# Substitutions in an antibody Fv against ferrous iron transport protein A

The starting design was an antibody Fv, modelled with loops from both VH and VL resting against bacterial ferrous iron transport protein A.

Target sequence: MALHRFRRRSRAGSDRKCPPDKPNLTQAQIDRPVLITGIDSTDQEMIDFLFTLGCFAGETITLISILADNYIIHVKGARYSIDTDLAKAILI

Starting design: VH: EVQLVQSGAEVKKPGSSVKVSCKASGYTYDVTYFHWVRQAPGQGLEWIGEIILLGGFTWYNQKFKDRATLTVDKSTSTAYMELSSLRSEDTAVYYCARIDFYFDTLTKNEIWGQGTLVTVSS VL: DIQMTQSPSSVSASVGDRVTITCKASQGIYEFLAWYQQKPGKSPKLLIYAGIYLQSGVPSRFSDSGSGTDFTLTISSLQPEDFATYFCQQHFDLPRTFGGGTKVEIK

Computed backbone of the complex, before any changes:
Amino acid sequence: MALHRFRRRSRAGSDRKCPPDKPNLTQAQIDRPVLITGIDSTDQEMIDFLFTLGCFAGETITLISILADNYIIHVKGARYSIDTDLAKAILI
Amino acid sequence: EVQLVQSGAEVKKPGSSVKVSCKASGYTYDVTYFHWVRQAPGQGLEWIGEIILLGGFTWYNQKFKDRATLTVDKSTSTAYMELSSLRSEDTAVYYCARIDFYFDTLTKNEIWGQGTLVTVSS
Amino acid sequence: DIQMTQSPSSVSASVGDRVTITCKASQGIYEFLAWYQQKPGKSPKLLIYAGIYLQSGVPSRFSDSGSGTDFTLTISSLQPEDFATYFCQQHFDLPRTFGGGTKVEIK
Repeated sequence: MALHRFRRRSRAGSDRKCPPDKPNLTQAQIDRPVLITGIDSTDQEMIDFLFTLGCFAGETITLISILADNYIIHVKGARYSIDTDLAKAILI
Repeated sequence: EVQLVQSGAEVKKPGSSVKVSCKASGYTYDVTYFHWVRQAPGQGLEWIGEIILLGGFTWYNQKFKDRATLTVDKSTSTAYMELSSLRSEDTAVYYCARIDFYFDTLTKNEIWGQGTLVTVSS
Repeated sequence: DIQMTQSPSSVSASVGDRVTITCKASQGIYEFLAWYQQKPGKSPKLLIYAGIYLQSGVPSRFSDSGSGTDFTLTISSLQPEDFATYFCQQHFDLPRTFGGGTKVEIK
């Protein structure tokens, strides 16, 4: 039940290297809820949009289905369709 | 340890409104959100809603959607909860809680205010 | 709304006892449950948030288990400071909902 997590002391970001294998929502199991660990984007419009859906760290998200380039998600009590670029920005 | 400081107790008449404040002393994050929870005397906890400090986006318990308004003032790091059309069953202690999440360590910090008693009596 | 049902409503125990509190969700919530402690006259305090370590940590005598609909909080060796009411809360979906609470009384 409980997830095993690697812990680090740093609270604020520093110059440590980013893990190259950090998964995103496109790699999620369908119908298996996961916690969002971060948003991987430099596009402020994309970040703001994801925040309006409630897609921020610590929040639970579920990938419901994939229809062509559309990822159907459940987050914050609602369902949304997001494209692949948005789905890649949601780290899990 | 830093605590959230809430505004003082209030006595209100039915049909009026109340606005409770919740201020973080000596500390400010740009990526912080607040939950509001109430507890009627001798009862359990009821979630009212939450608001993100950055951008002011809100989520409400449907039970309160037409009566509760959550806001933030970024310049003072203060969150507000306003509840309108008060009824006697709204008598409760109202709590705010601030939540920070740290990505590097997958850790969460949650700090609660001391509570604000709101009494609604005719 | 996902209903959370806690049992027992209260328990009396001695220092050093093992105390188990249960929480049942009205539908599957996977592992996404939190536990709160509230002492008389004080605000609630988050003890456990499943899948994430808390910055302040949790005394090792507190542990949780369960998934789906059935969950437990265990205090392996009750201490005087553990006298409190404990609430479960699901964080799987909105609205966030709490159990009715379990009052732990130390004799």

All structures, and all verdicts on whether binding rose, fell or held, were computed rather than measured. Numbering runs sequentially along each chain, with binder residues marked VH or VL.

VH Tyr33, Ile52 and Trp59 gathered around Phe56 in a target loop, while VL Phe32 covered target Pro33, Val34, Leu35 and Thr60. Salt bridges joined VH Glu50 to target Lys76, VL Glu31 to target Arg32, and VL Arg96 to target Glu59. Each trial was built on and compared with the best design so far, called the template.

## VL p.Gly51Val

The predicted binding outcome for VL p.Gly51Val was a wash, so the starting design remained the template. This CDR-L2 glycine had grazed target Leu35, whereas valine found no lasting contact. The binder moved, losing VL Ile52's contact with target Leu35 and VL Tyr49's hydrogen bond to the target Gly58 backbone, which suggests neither was essential.

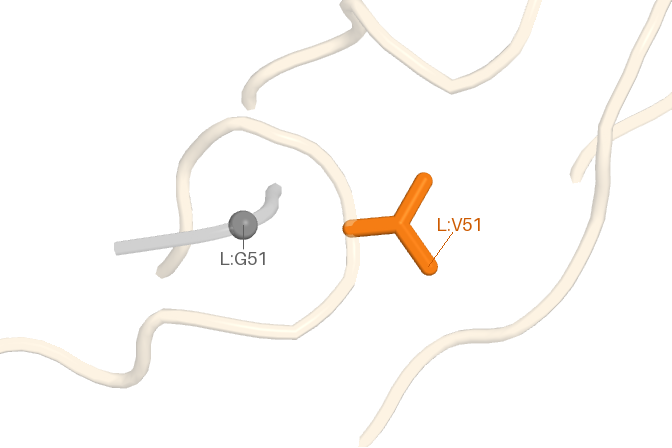
VL p.Gly51Val, with the old binder laid onto the new pose, the old side chain gray and the new orange; target residues, blue in close-ups, are too distant to appear. Each close-up shows one of several predicted models, with close polar atoms joined by dashes; the discussion ignores those that don't recur across predictions.

## VL p.Tyr30Lys, p.Glu31Asp and p.Gly51Arg

With VL p.Tyr30Lys, p.Glu31Asp and p.Gly51Arg, binding was expected to fall sharply, and the template was kept. In CDR-L1, Tyr30 had leaned on target Arg32 and Pro33, and Glu31 had paired with that arginine. The variant could not be placed reliably. Added positive charge and a shorter acid may suit the Arg32 region poorly, but no single substitution can be blamed.

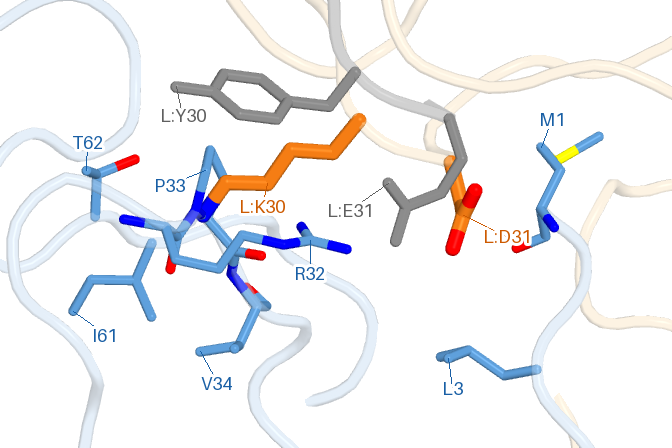
VL p.Tyr30Lys and p.Glu31Asp, overlaid on the earlier pose beside target Arg32, Pro33 and Val34.

## VL p.Phe92Leu

With VL p.Phe92Leu in place, the binder outperformed the template in predicted binding and replaced it. Both side chains at this CDR-L3 position lay against target Pro33. The binder settled differently, so the smaller leucine may have allowed a better fit while preserving the nonpolar contact.

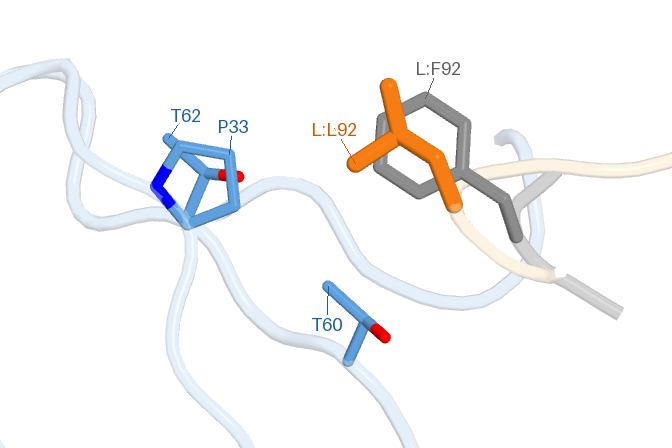
VL p.Phe92Leu with target Pro33, Thr60 and Thr62.

## VH p.Trp59Glu

Carrying VH p.Trp59Glu, the modelled binder appeared to fall far short of the template, which stayed. The CDR-H2 tryptophan had spread across target Gly54, Phe56 and Lys76, and its replacement left no dependable pose. Glutamate could in principle pair with the lysine, but it probably could not make up for the broad ring.

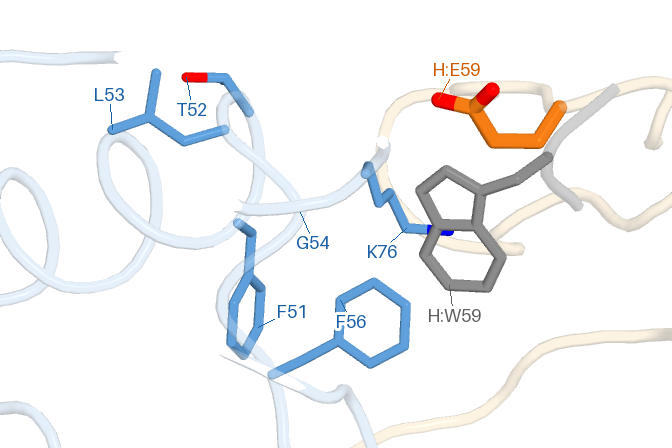
VH p.Trp59Glu with target Gly54, Phe56 and Lys76.

## VH p.Trp59Asn

Against the template, the predicted outcome for VH p.Trp59Asn was a large loss, and it was dropped. Again the binder's placement was uncertain. Because asparagine is neutral, charge alone cannot explain both results at this position. Losing tryptophan's cover over target Phe56 and its neighbours is the likelier common cause.

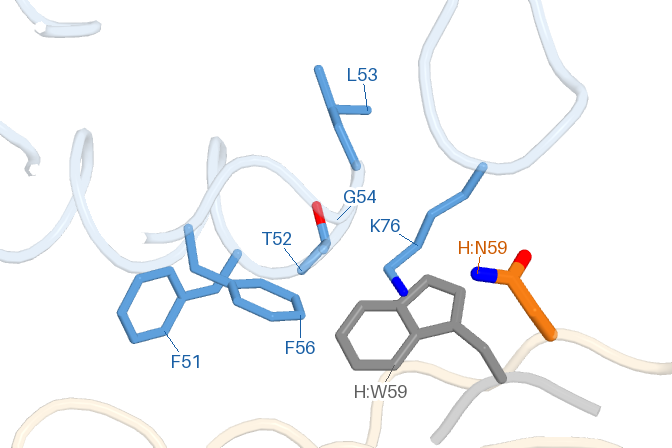
VH p.Trp59Asn with target Gly54, Phe56 and Lys76.

## VH p.Tyr33Ile, VH p.Tyr102Phe and VL p.Asp93Tyr

Once VH p.Tyr33Ile, VH p.Tyr102Phe and VL p.Asp93Tyr were combined, binding was expected to stay about level, leaving the template unchanged. Isoleucine in CDR-H1 still met target Phe56, and neither residue at VH 102 held a steady contact. VL Tyr93 gave up aspartate's hydrogen bonds to target His74 and the Gly77 backbone. Nearby contacts also rearranged, so the even result could conceal offsetting effects.

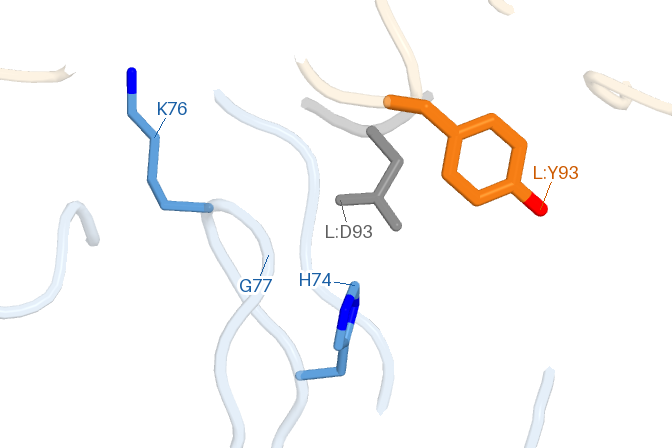
VL p.Asp93Tyr with target His74, Lys76 and Gly77.

## VL p.Leu92Pro

With VL p.Leu92Pro, the binder was predicted to underperform the template, so leucine stayed. Proline gave up the contact with target Pro33 and only brushed Thr60 and His74. Its neighbours, VL His91 and Asp93, lost their hydrogen bonds to the target, suggesting that proline's constrained backbone disturbed CDR-L3.

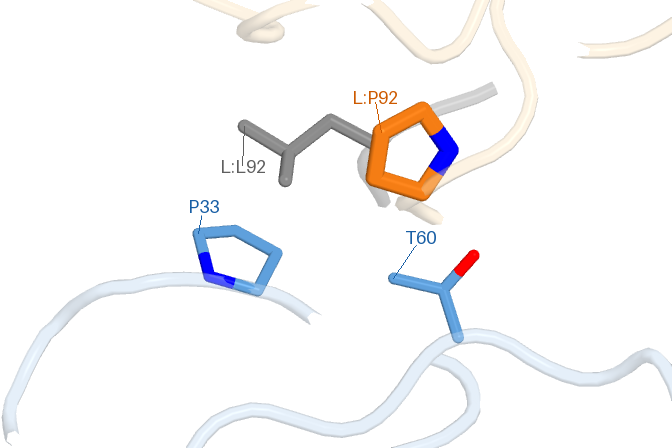
VL p.Leu92Pro with target Pro33 and Thr60.

## VL p.Arg96Asp

With VL p.Arg96Asp in place, computed binding appeared far weaker than the template's, and the variant was set aside. The CDR-L3 arginine had formed a salt bridge with target Glu59, despite lying near the positive Lys76. No trustworthy pose emerged for aspartate. Reversing the charge presumably exchanged attraction to the glutamate for repulsion.

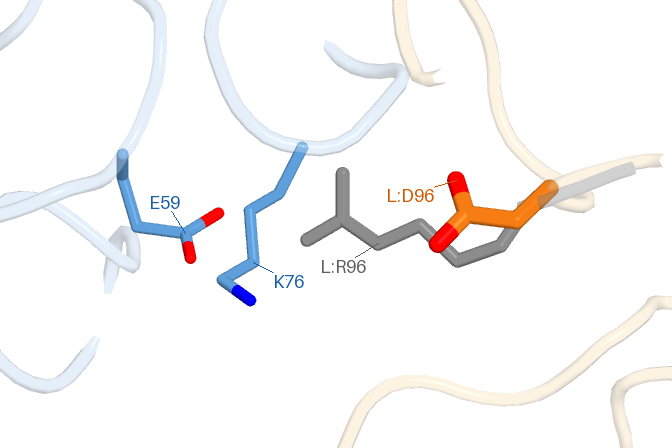
VL p.Arg96Asp, overlaid on the earlier pose beside target Glu59 and Lys76.

## VH p.Phe103Trp

The predicted result for VH p.Phe103Trp was roughly a tie, and the template stood. In CDR-H3, phenylalanine had rested on target Gly38 and Ala57. Tryptophan only skimmed these and Thr37 as the binder repositioned, so the larger ring seemed to add nothing useful.

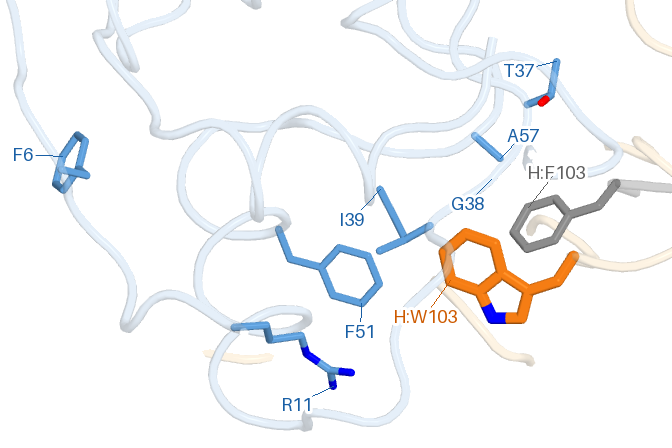
VH p.Phe103Trp with target Thr37, Gly38 and Ala57.

## VH p.Val31Asn, VH p.Leu54Arg and VL p.Leu94Asp

With VH p.Val31Asn, VH p.Leu54Arg and VL p.Leu94Asp together, binding was expected to increase, and all three entered the template.

In CDR-H2, Leu54 had scarcely reached target Asp48 and Phe51. Arginine engaged that target helix more fully, forming a salt bridge with Asp48, hydrogen bonding to Gln44 and lying along Ile47 and Phe51. In CDR-L3, Asp94 turned a nonpolar contact with target Lys76 into a salt bridge. VH Asn31, like valine, touched the target only lightly. The new charge pairs are a plausible explanation, although no substitution was tested alone.

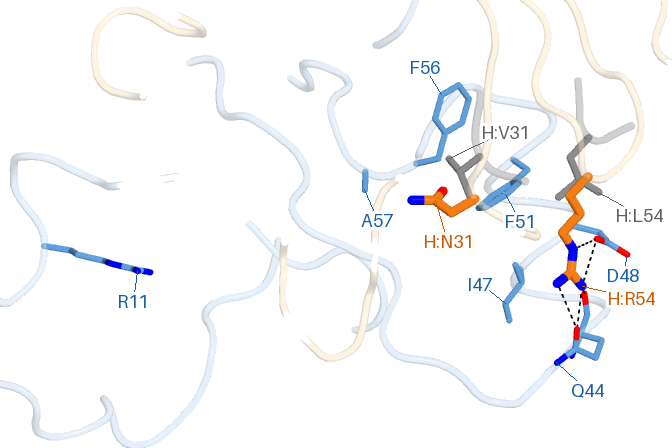
VH p.Leu54Arg and p.Val31Asn with target Gln44, Ile47, Asp48, Phe51 and Phe56.

## VL p.Leu92Tyr

Bearing VL p.Leu92Tyr, the binder trailed the template in predicted binding and was not kept. Tyrosine still met target Pro33, but neighbouring VL Asp93 lost its hydrogen bond to target His74. Leucine had now ranked above both phenylalanine and tyrosine, suggesting that aromatic bulk fits awkwardly here.

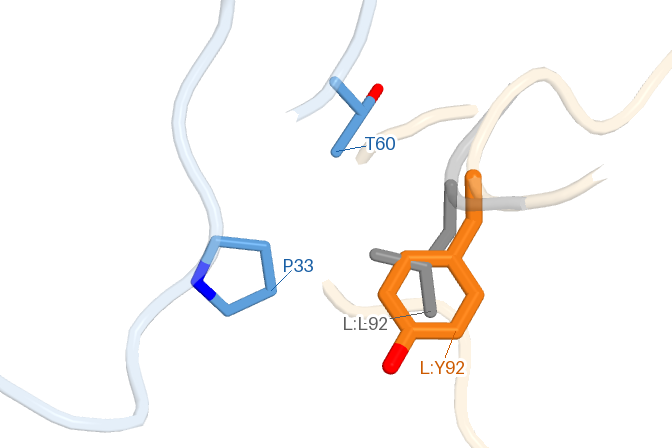
VL p.Leu92Tyr with target Pro33 and Thr60.

## VH p.Arg54Phe, VL p.Tyr53Ile and VL p.Asp93Leu

With VH p.Arg54Phe, VL p.Tyr53Ile and VL p.Asp93Leu, the modelled binder appeared much weaker than the template, which was retained. The variant had no reliable placement. Phenylalanine cannot reproduce arginine's polar bonds to target Gln44 and Asp48, nor can a leucine side chain hydrogen bond to target His74. VL Tyr53 had merely grazed target Leu35. Since losing VL Asp93 was tolerated in an earlier combination, losing the arginine is the leading suspect, though an unproven one.

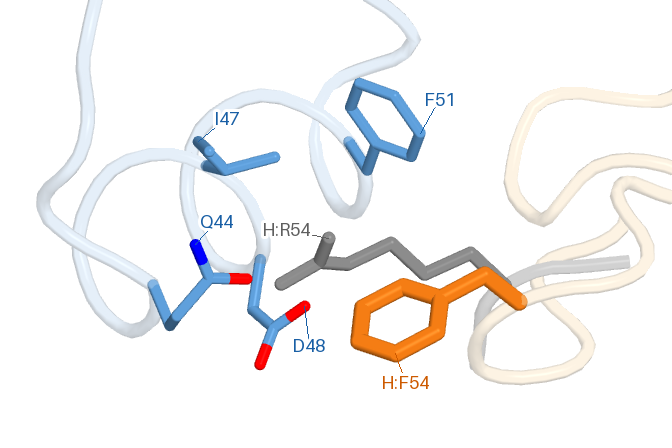
VH p.Arg54Phe, overlaid on the earlier pose beside target Gln44, Ile47, Asp48 and Phe51.

## VH p.Lys108Thr

Compared with the template, VH p.Lys108Thr was a predicted wash and was not carried forward. Neither residue at this CDR-H3 position touched the target consistently. The binder moved and traded contacts, gaining some at target Phe51 and Lys76 while losing others at Gly38 and Ala57.

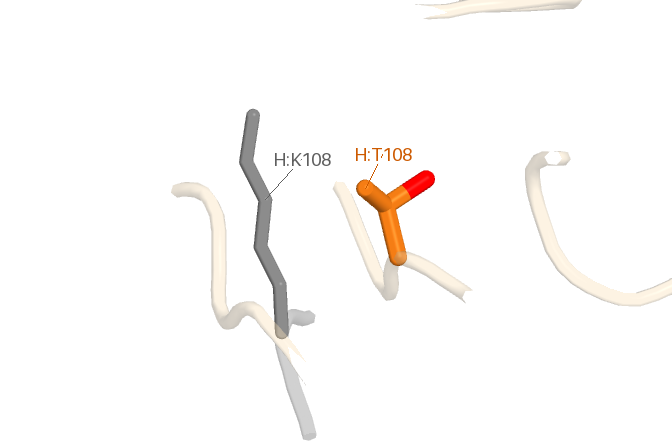
VH p.Lys108Thr, with the old binder laid onto the new pose and no target residue near enough to draw.

## VH p.Leu106Tyr

After VH p.Leu106Tyr, binding was expected to rise, and this variant became the template. The CDR-H3 leucine had lightly touched target Phe6 and Thr37, while tyrosine had no stable partner. In the adjusted pose, VL Asp93 nestled against target His74, but VH Phe103 left target Gly38 and VL Tyr49 lost its hydrogen bond to target Gly58. These contacts do not explain the gain.

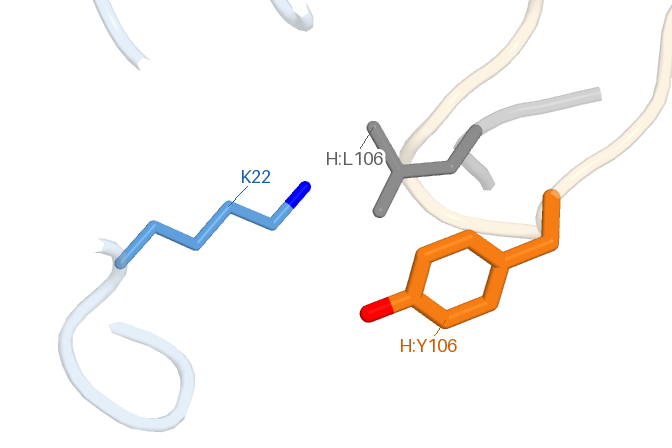
VH p.Leu106Tyr with target Lys22, the old binder laid onto the new pose.

## VH p.Tyr33Met

With VH p.Tyr33Met in place, the binder was predicted to underperform the template, so tyrosine remained. Methionine still lay against target Phe56, but VH Asn31 lost a hydrogen bond it had by then formed with the target Ala57 backbone. A flexible side chain may support CDR-H1 less well than tyrosine or the branched isoleucine tolerated earlier in combination.

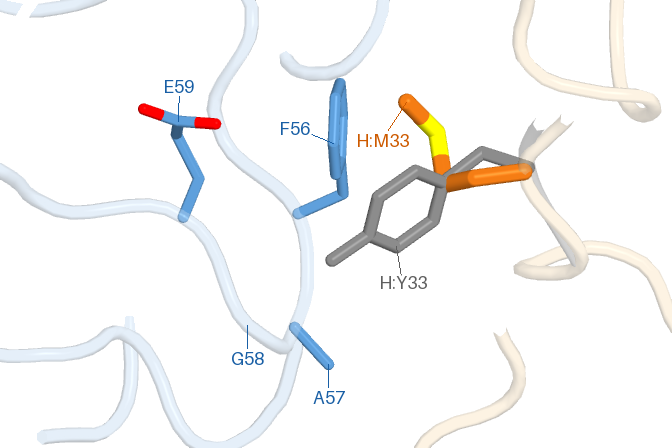
VH p.Tyr33Met with target Phe56, Ala57, Gly58 and Glu59.

## The final design

The best design carried VH p.Val31Asn, p.Leu54Arg and p.Leu106Tyr, with VL p.Phe92Leu and p.Leu94Asp. Its predicted binding was far better than the starting design's, and its interface was modelled with confidence.

Final design: VH: EVQLVQSGAEVKKPGSSVKVSCKASGYTYDNTYFHWVRQAPGQGLEWIGEIILRGGFTWYNQKFKDRATLTVDKSTSTAYMELSSLRSEDTAVYYCARIDFYFDTYTKNEIWGQGTLVTVSS VL: DIQMTQSPSSVSASVGDRVTITCKASQGIYEFLAWYQQKPGKSPKLLIYAGIYLQSGVPSRFSDSGSGTDFTLTISSLQPEDFATYFCQQHLDDPRTFGGGTKVEIK

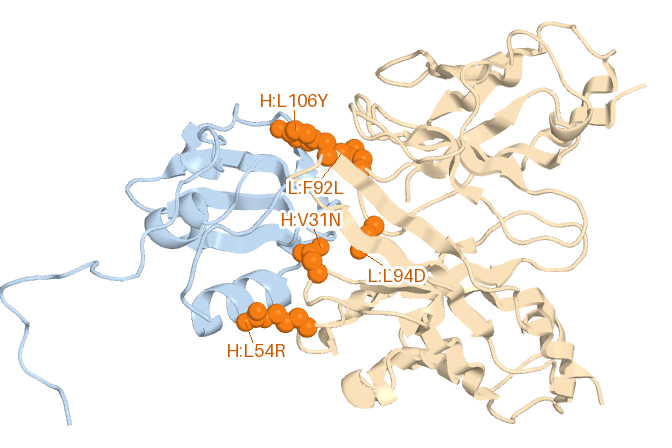
The final complex, with the target pale blue, the binder pale orange and side chains that differ from the start as orange spheres.

## What this target wants from a binder

The predictions favor broad side chains around target Phe56: tryptophan at VH 59 and tyrosine over methionine at VH 33. Beside target Pro33, they prefer a medium-sized aliphatic residue, leucine, at VL 92. Tyrosine is favored over leucine at VH 106, for unclear reasons.

Around these nonpolar contacts, the predictions favor complementary charges, most clearly VL Arg96 opposite target Glu59. VH Arg54 opposite target Asp48, VL Asp94 opposite target Lys76 and VL Glu31 opposite target Arg32 fit the same pattern, though their evidence comes from combined substitutions.

The predictions argue against small polar or acidic residues at VH 59, an acid at VL 96, and proline or aromatic rings at VL 92. More tentatively, they discourage extra positive charge near target Arg32.